The binder covers a patch of pyridoxamine 5'-phosphate oxidase from Actinopolymorpha cephalotaxi where two helices lie beside several strands and loops, a surface that mixes nonpolar and charged side chains. The structures and binding effects described here all come from computation, and none is an experimental result.

Target sequence, possibly one domain of the protein: MFDAVKLTPLELAECLHLLGSTQIGRFVFQDRMLLNAHPVHYVLDGASVVFRTEHGAKFRAASQRTVVVFEVDDINADTGVGWSVLVRGPAELVTQPYEIGLVAEALPRQWAYDEPTDFVRVPLDVVQGRRYNGHLQTPRGRRRQRAAAGRGPTLEWPRLTPD

Starting design, a 64-residue helical minibinder: MWRELSRELQRLIRRVGRDGRRAERLARQIRRRLRRDGIDPYIAEIAEIAIARAERVLRRRRRR

Co-folded model of the target and the binder:
Amino acid sequence: MFDAVKLTPLELAECLHLLGSTQIGRFVFQDRMLLNAHPVHYVLDGASVVFRTEHGAKFRAASQRTVVVFEVDDINADTGVGWSVLVRGPAELVTQPYEIGLVAEALPRQWAYDEPTDFVRVPLDVVQGRRYNGHLQTPRGRRRQRAAAGRGPTLEWPRLTPD
Amino acid sequence: MWRELSRELQRLIRRVGRDGRRAERLARQIRRRLRRDGIDPYIAEIAEIAIARAERVLRRRRRR
Repeated sequence: MFDAVKLTPLELAECLHLLGSTQIGRFVFQDRMLLNAHPVHYVLDGASVVFRTEHGAKFRAASQRTVVVFEVDDINADTGVGWSVLVRGPAELVTQPYEIGLVAEALPRQWAYDEPTDFVRVPLDVVQGRRYNGHLQTPRGRRRQRAAAGRGPTLEWPRLTPD
Repeated sequence: MWRELSRELQRLIRRVGRDGRRAERLARQIRRRLRRDGIDPYIAEIAEIAIARAERVLRRRRRR
């Protein structure tokens, strides 16, 4: 039996890379004295995470500039290997027409059957991340760990722009 | 350091619709800083995404 899963902090650059690598996060906010957590389809817009919303609790939180948490993770349930990233900042409505045009180009309507009309952003003011280094869940002497194909197993990330 | 860069990028995006000339100057200043200050290459690439989007808006407004 092995001891606890090791957690290590992620560097900022890795947090930002991971936020840009996936599409689903959790918008965690308070509305009417209740804590809420809603999954959202988001895009990383350089300086913020951005997602579509209909009117309701998420819209109210953003209209009031409530400080929120945005959380993203990808953890393999069998191995305990993965990562999580938290963003903290005020939620904001995207209200200017030219900003709406920018975010609409970046964020397709893959999740809506209804017509969402608003966009919310959470600025990347406070970004924190953790790497989950895994744990053994099988008897010692046999390790059933699938290697992550095509992922960057090193600590260094490749450049995004081709050279 | 990221907080300052993030705030400048947000300012750029908000300014692009109000004052295109100032937005162009700000975009050039941010890029110059990214090259000069030895910013982590991946962080610089993320900043470039925001800058490129702002510049796309500027080009559209000029062409009509």

The start has no dependable modelled position on the target. Each mutant is built from, and compared with, the best design so far, called the current lead. Mutations always refer to the binder.

## Mutant 1

Problem: What happens with S6F in the binder's first helix and E45F and I46S in its third?

Solution: Predicted binding is weaker, and the start remains the current lead. The mutant gains two aromatic rings while losing a negative charge and a branched nonpolar side chain. Neither design settles reliably on the target, so contacts cannot explain the difference.

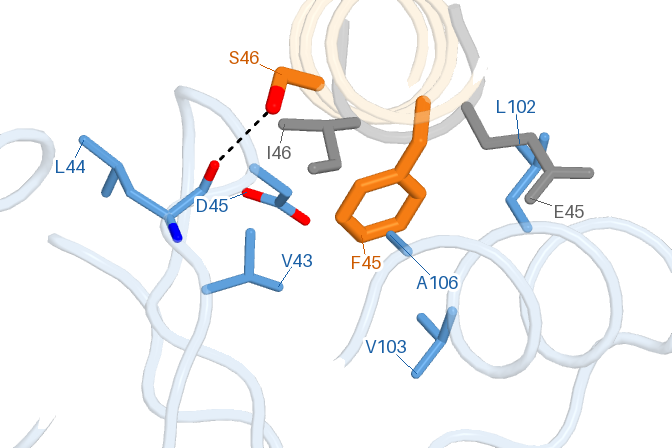
I46S and E45F near target L44, D45 and L102, with the old binder laid onto the new pose; old side chains are gray, new ones orange and target residues blue. Dashes in these pictures mark polar contacts in a single prediction; the text follows the consensus of the predictions, so the two can differ.

## Mutant 2

Problem: How do Q10N in the first helix and R61L in the third affect the design?

Solution: The modelled interface improves, and both mutations enter the current lead. The binder now has a defined position. Its N10 rests against target A47 and hydrogen-bonds to that residue's backbone and to target S48. Asparagine carries the same amide as glutamine on a shorter stalk, which may suit a close approach to this loop. Binder L61 makes no lasting contact, though an indirect contribution remains possible.

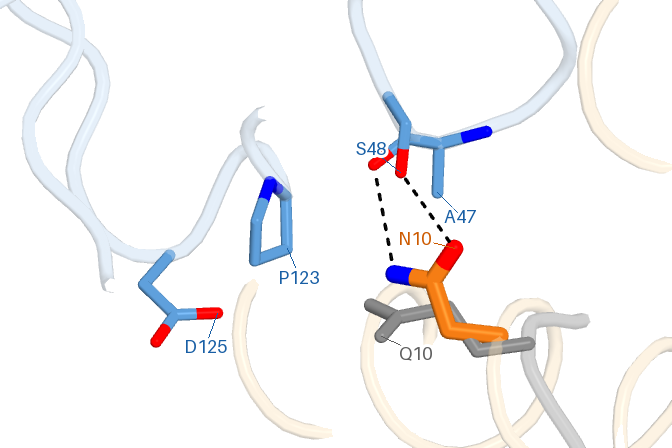
Q10N beside target A47 and S48.

## Mutant 3

Problem: What follows from W2F, R3N and R56H together?

Solution: The mutant is predicted to bind much more weakly and is dropped, its placement now uncertain. In the current lead, binder W2 nestles among target L12, L16, A47 and L124 and hydrogen-bonds to the L124 backbone. Phenylalanine is smaller and lacks tryptophan's ring NH, a plausible cost. However, the mutant also replaces binder R56, which forms a salt bridge with target E105, and R3, which grazes target D125 and V126.

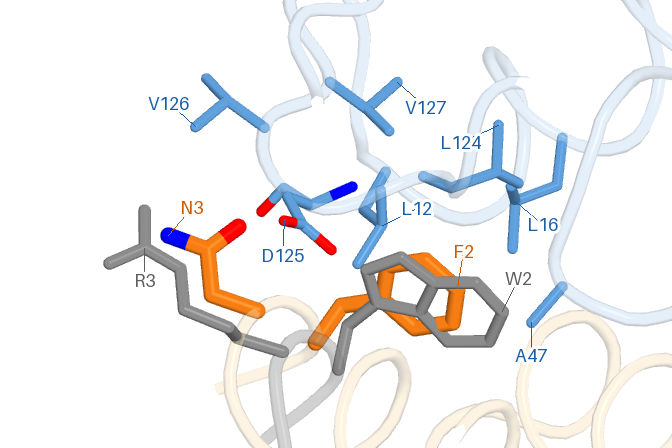
W2F and R3N with target L12, L16, A47, L124 and D125.

## Mutant 4

Problem: Does pairing R3Y with P41Q, in the third helix, change anything?

Solution: Predicted binding is essentially unchanged, and the current lead stays. Binder Y3 lies against target D125, which the arginine only brushed, but the closer contact brings no evident gain. Binder position 41 has no persistent target contact as either proline or glutamine.

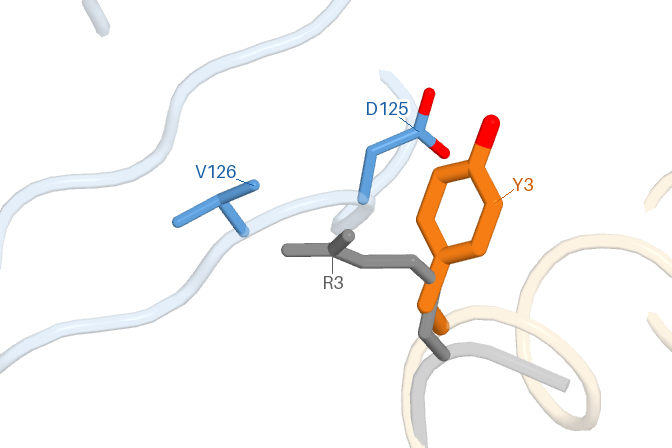
R3Y next to target D125 and V126.

## Mutant 5

Problem: How does the binder fare with R18Q in the first helix and I43Y in the third?

Solution: The calculation strongly disfavors the pair, which is discarded. Binder I43 sits against target L12, A13 and L16, whereas R18 only skims target Y98. The mutant has no trustworthy placement. A long, hydroxyl-tipped ring may fit poorly on that nonpolar helix face, although this mutant alone cannot separate the two mutations.

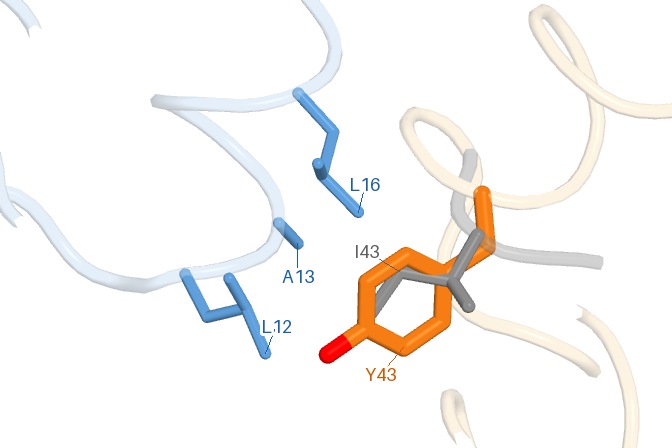
I43Y facing target L12, A13 and L16.

## Mutant 6

Problem: What if R18Q comes with I43V and R56I instead?

Solution: Predicted binding stays about level, so the current lead is retained. Binder V43 keeps the contacts with target L12, A13 and L16. The salt bridge from binder R56 to target E105 and the light touch of R18 on target Y98 disappear, while binder S6 gains a hydrogen bond to the target L124 backbone. Both arginines look dispensable here, which points to I43Y as the likelier problem in mutant 5.

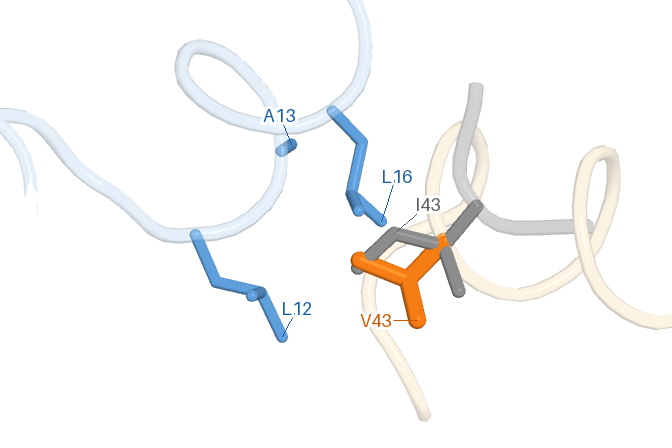
I43V with target L12, A13 and L16.

## Mutant 7

Problem: What comes of combining W2L and I43W?

Solution: The combination is predicted to impair binding and is not kept. The binder no longer docks convincingly. Both of the original side chains touch target L12 and L16. Leucine offers less surface than binder W2 and no side-chain hydrogen bond, while tryptophan may be too bulky in place of I43. Either could be responsible.

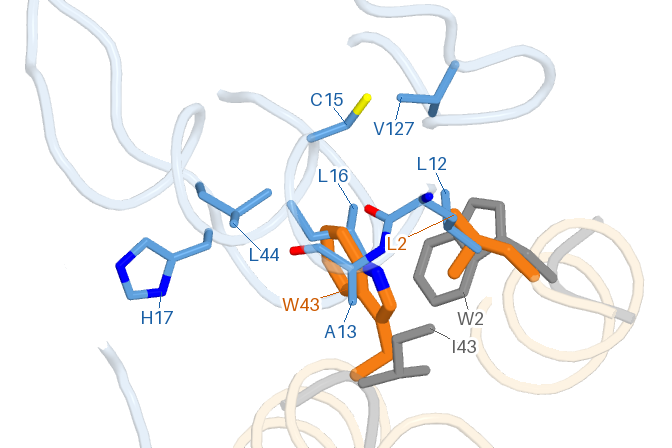
W2L and I43W near target L12, A13 and L16, with the mutant laid onto the earlier design's pose.

## Mutant 8

Problem: What is the effect of L9D in the first helix with A50T in the third?

Solution: The modelled interface deteriorates sharply, leaving no reliable arrangement, and the current lead stands. Binder L9 leans on target A47, and A50 just reaches target G46. Aspartate would bring a charge to a nonpolar contact, and threonine's branched side chain is less suited to a helix than alanine's. Their separate effects are unknown.

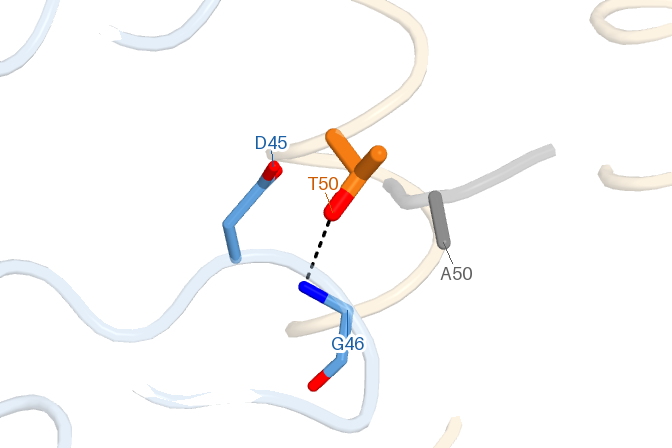
A50T near target D45 and G46.

## Mutant 9

Problem: How do N10M and I43Y behave together?

Solution: Predicted binding is far weaker, and neither mutation is adopted. The binder's position becomes unclear. Methionine cannot reproduce the amide hydrogen bonds from binder N10 to target A47 and S48. Tyrosine again replaces I43 against target L12, A13 and L16, so the loss cannot be assigned to N10M alone.

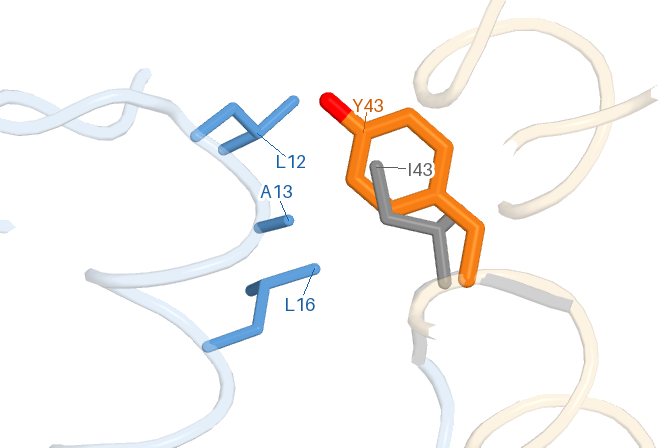
I43Y alongside target L12, A13 and L16.

## Mutant 10

Problem: What do Y42L, I43F and R60S, all in the third helix, do?

Solution: This mutant is predicted to bind more weakly and is set aside. It has no well-defined docking position. Binder Y42 normally lies against target L16 and H17, while R60 has no consistent partner. Phenylalanine at binder position 43 fares poorly, as tyrosine and tryptophan do, suggesting limited room beside target L12, A13 and L16. Each ring, though, comes with other mutations.

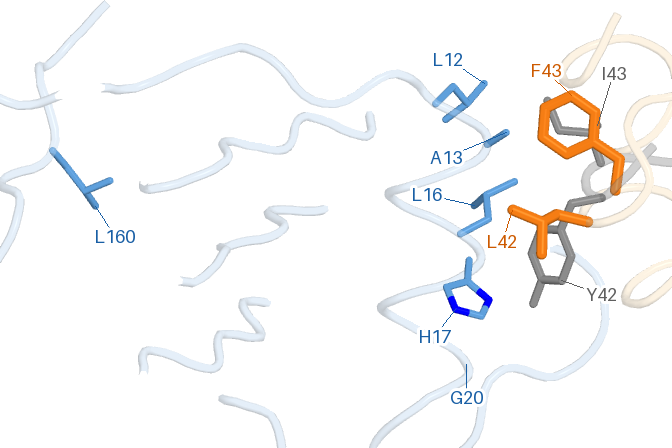
I43F and Y42L with target L12, A13, L16 and H17.

## Mutant 11

Problem: Where do N10V and R56Y take the design?

Solution: The calculation disfavors them and cannot place the binder with assurance, so the current lead continues. Valine has no polar group to offer target A47 or S48, and tyrosine cannot form binder R56's salt bridge to target E105. Since mutant 6 tolerates losing that bridge, N10V is the likelier cause, though the new ring could also interfere.

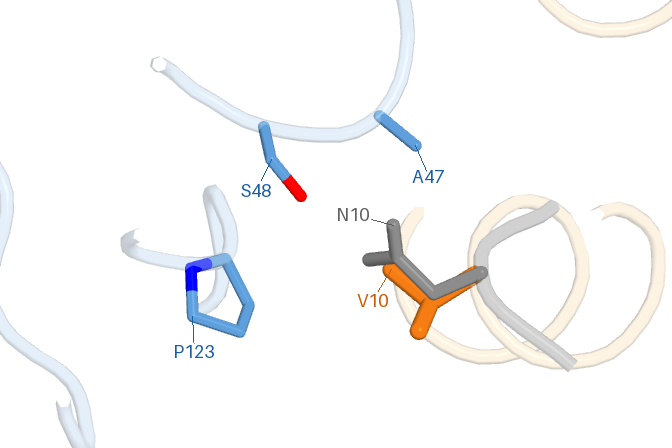
N10V beside target A47, S48 and P123.

## Mutant 12

Problem: What results from P41W and R53L in the third helix?

Solution: They are predicted to impair binding severely and are not carried forward. No dependable complex emerges. Leucine removes the positive charge that pairs binder R53 with target D45, which may explain the loss. Binder P41 has no regular target contact, but a large tryptophan there could disturb the helix or its approach.

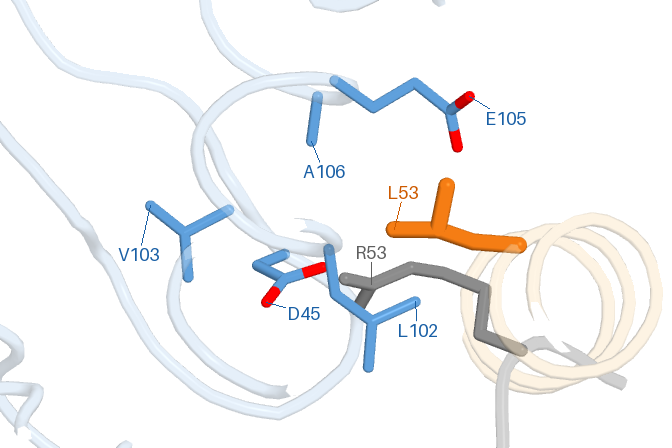
R53L near target D45, L102 and E105.

## Mutant 13

Problem: How does the design respond to I46F in the third helix and R64Q at the chain's end?

Solution: Predicted binding is much stronger, and this mutant becomes the current lead. Binder I46 touched target L44 and G46, whereas F46 reaches target L16 and A47, which binder W2 also contacts in the previous lead. The broad ring plausibly fills out this nonpolar cluster. Elsewhere, binder I13 gains contact with target G46, and binder D40 leaves target A13. Position 64 has no stable contact either way, making I46F the probable, though not isolated, source of the gain.

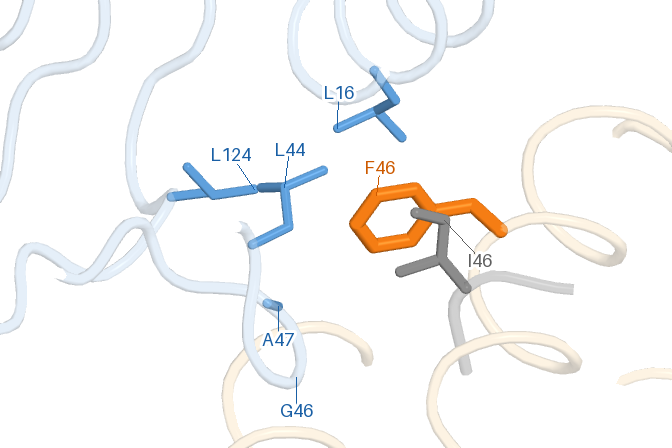
I46F among target L16, L44, G46 and A47.

## Mutant 14

Problem: What does Y42G do by itself?

Solution: The mutation is favored by the calculation and joins the current lead. Binder Y42 by now rests against target A13, which glycine scarcely reaches. With only one mutation, the gain belongs to Y42G, but the contacts do not explain it. Removing the ring might let the neighbouring binder residues settle more comfortably.

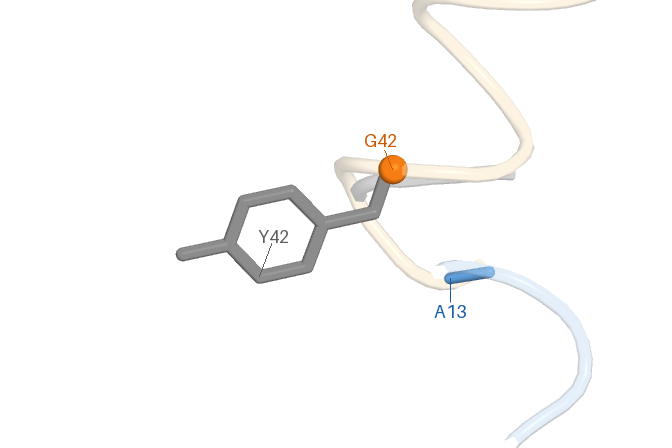
Y42G opposite target A13.

## Mutant 15

Problem: What happens when R3Q and I13A in the first helix accompany A50Q in the third?

Solution: The mutant is predicted to bind more tightly, and all three mutations are kept. Binder A13 retains contact with target D45 but gives up I13's contact with target G46 and its backbone hydrogen bond to target Y98. Binder Q50 meets target G46, as the alanine did, and position 3 stays uninvolved.

Nearby, binder L9 gains contact with target G46, and N10 adds a hydrogen bond to the target S48 backbone. Binder R14 trades a backbone hydrogen bond with target Y98 for a salt bridge with target E99. A smaller residue at position 13 may let the helix sit closer, but no single mutation can be credited.

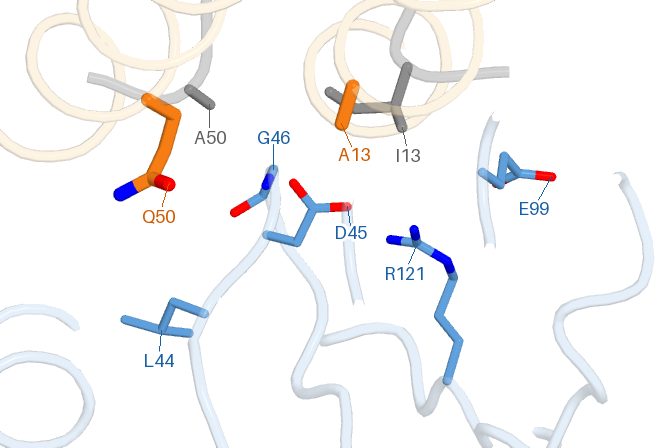
I13A and A50Q with target D45, G46 and E99.

## Mutant 16

Problem: What is the outcome of N10S with F46I, which restores the starting isoleucine?

Solution: The modelled interface deteriorates greatly, and the current lead is kept. Binder S10 only grazes target A47 and S48, probably too short to make asparagine's hydrogen bonds. Binder I46 touches target L16 and H17 but misses A47. Binder L9 also loses target A47, and binder A13 loses target D45. A new hydrogen bond from binder Q50 to the target G46 backbone does not compensate. Both mutations may loosen the hold on this loop.

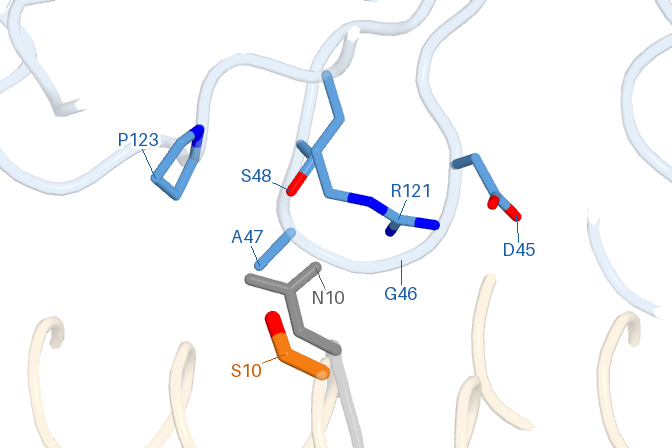
N10S near target G46, A47 and S48.

## Mutant 17

Problem: How do V16G in the first helix and R53A in the third fare?

Solution: Predicted binding is much weaker, the binder's placement is unresolved, and the mutant is dropped. In the current lead, binder V16 only brushes target L102, and R53 only brushes target L44, so direct contacts hardly account for the loss. Glycine within a helix may destabilize the binder, and losing arginine may reduce attraction to this acidic region.

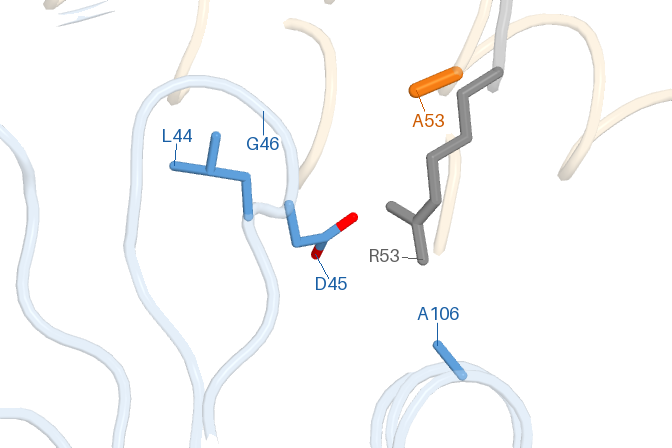
V16G and R53A's mutant laid onto the earlier design's pose, showing R53A near target L44, D45 and G46.

## The best design

Mutant 15 is the best overall, with a confidently modelled interface and far stronger predicted binding than the start. It carries R3Q, Q10N, I13A, Y42G, I46F, A50Q, R61L and R64Q.

Final sequence: MWQELSRELNRLARRVGRDGRRAERLARQIRRRLRRDGIDPGIAEFAEIQIARAERVLRRLRRQ

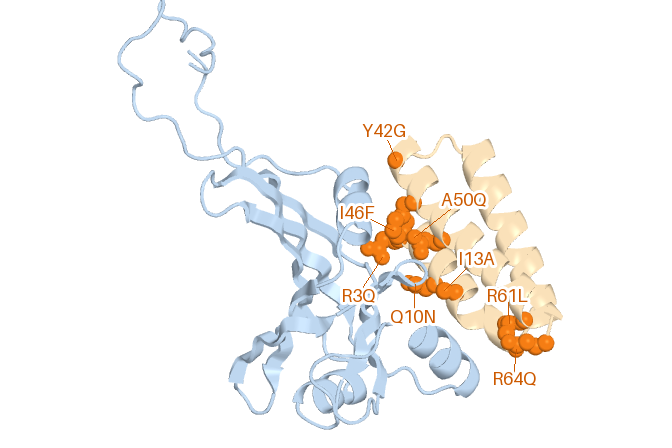
The whole final complex, with the target pale blue, the binder pale orange and side chains that differ from the start as orange spheres.

## What this target wants

The predictions favor a close fit around target D45 to S48. Asparagine at binder position 10 hydrogen-bonds to target A47 and S48, while binder L9, A13 and Q50 rest against the same stretch.

On the nonpolar patch of target L12, A13, L16, A47 and L124, they favor tryptophan at binder position 2, phenylalanine at 46 and a compact branched residue, isoleucine or valine, at 43. Glycine is preferred to tyrosine at 42.

Around the edge, binder R14 forms salt bridges with target E92 and E99, despite the like charge of nearby target R121, and binder R60 pairs with target E105. Binder R18 and V57 lie against target Y98 and L102. How much these edge contacts add is uncertain.

The predictions argue against aromatic rings at binder position 43, shrinking W2, losing the amide at 10, putting a charge at 9 or glycine at 16, and removing R53. Each warning rests on mutants with several mutations, with the most consistent evidence at positions 10 and 43.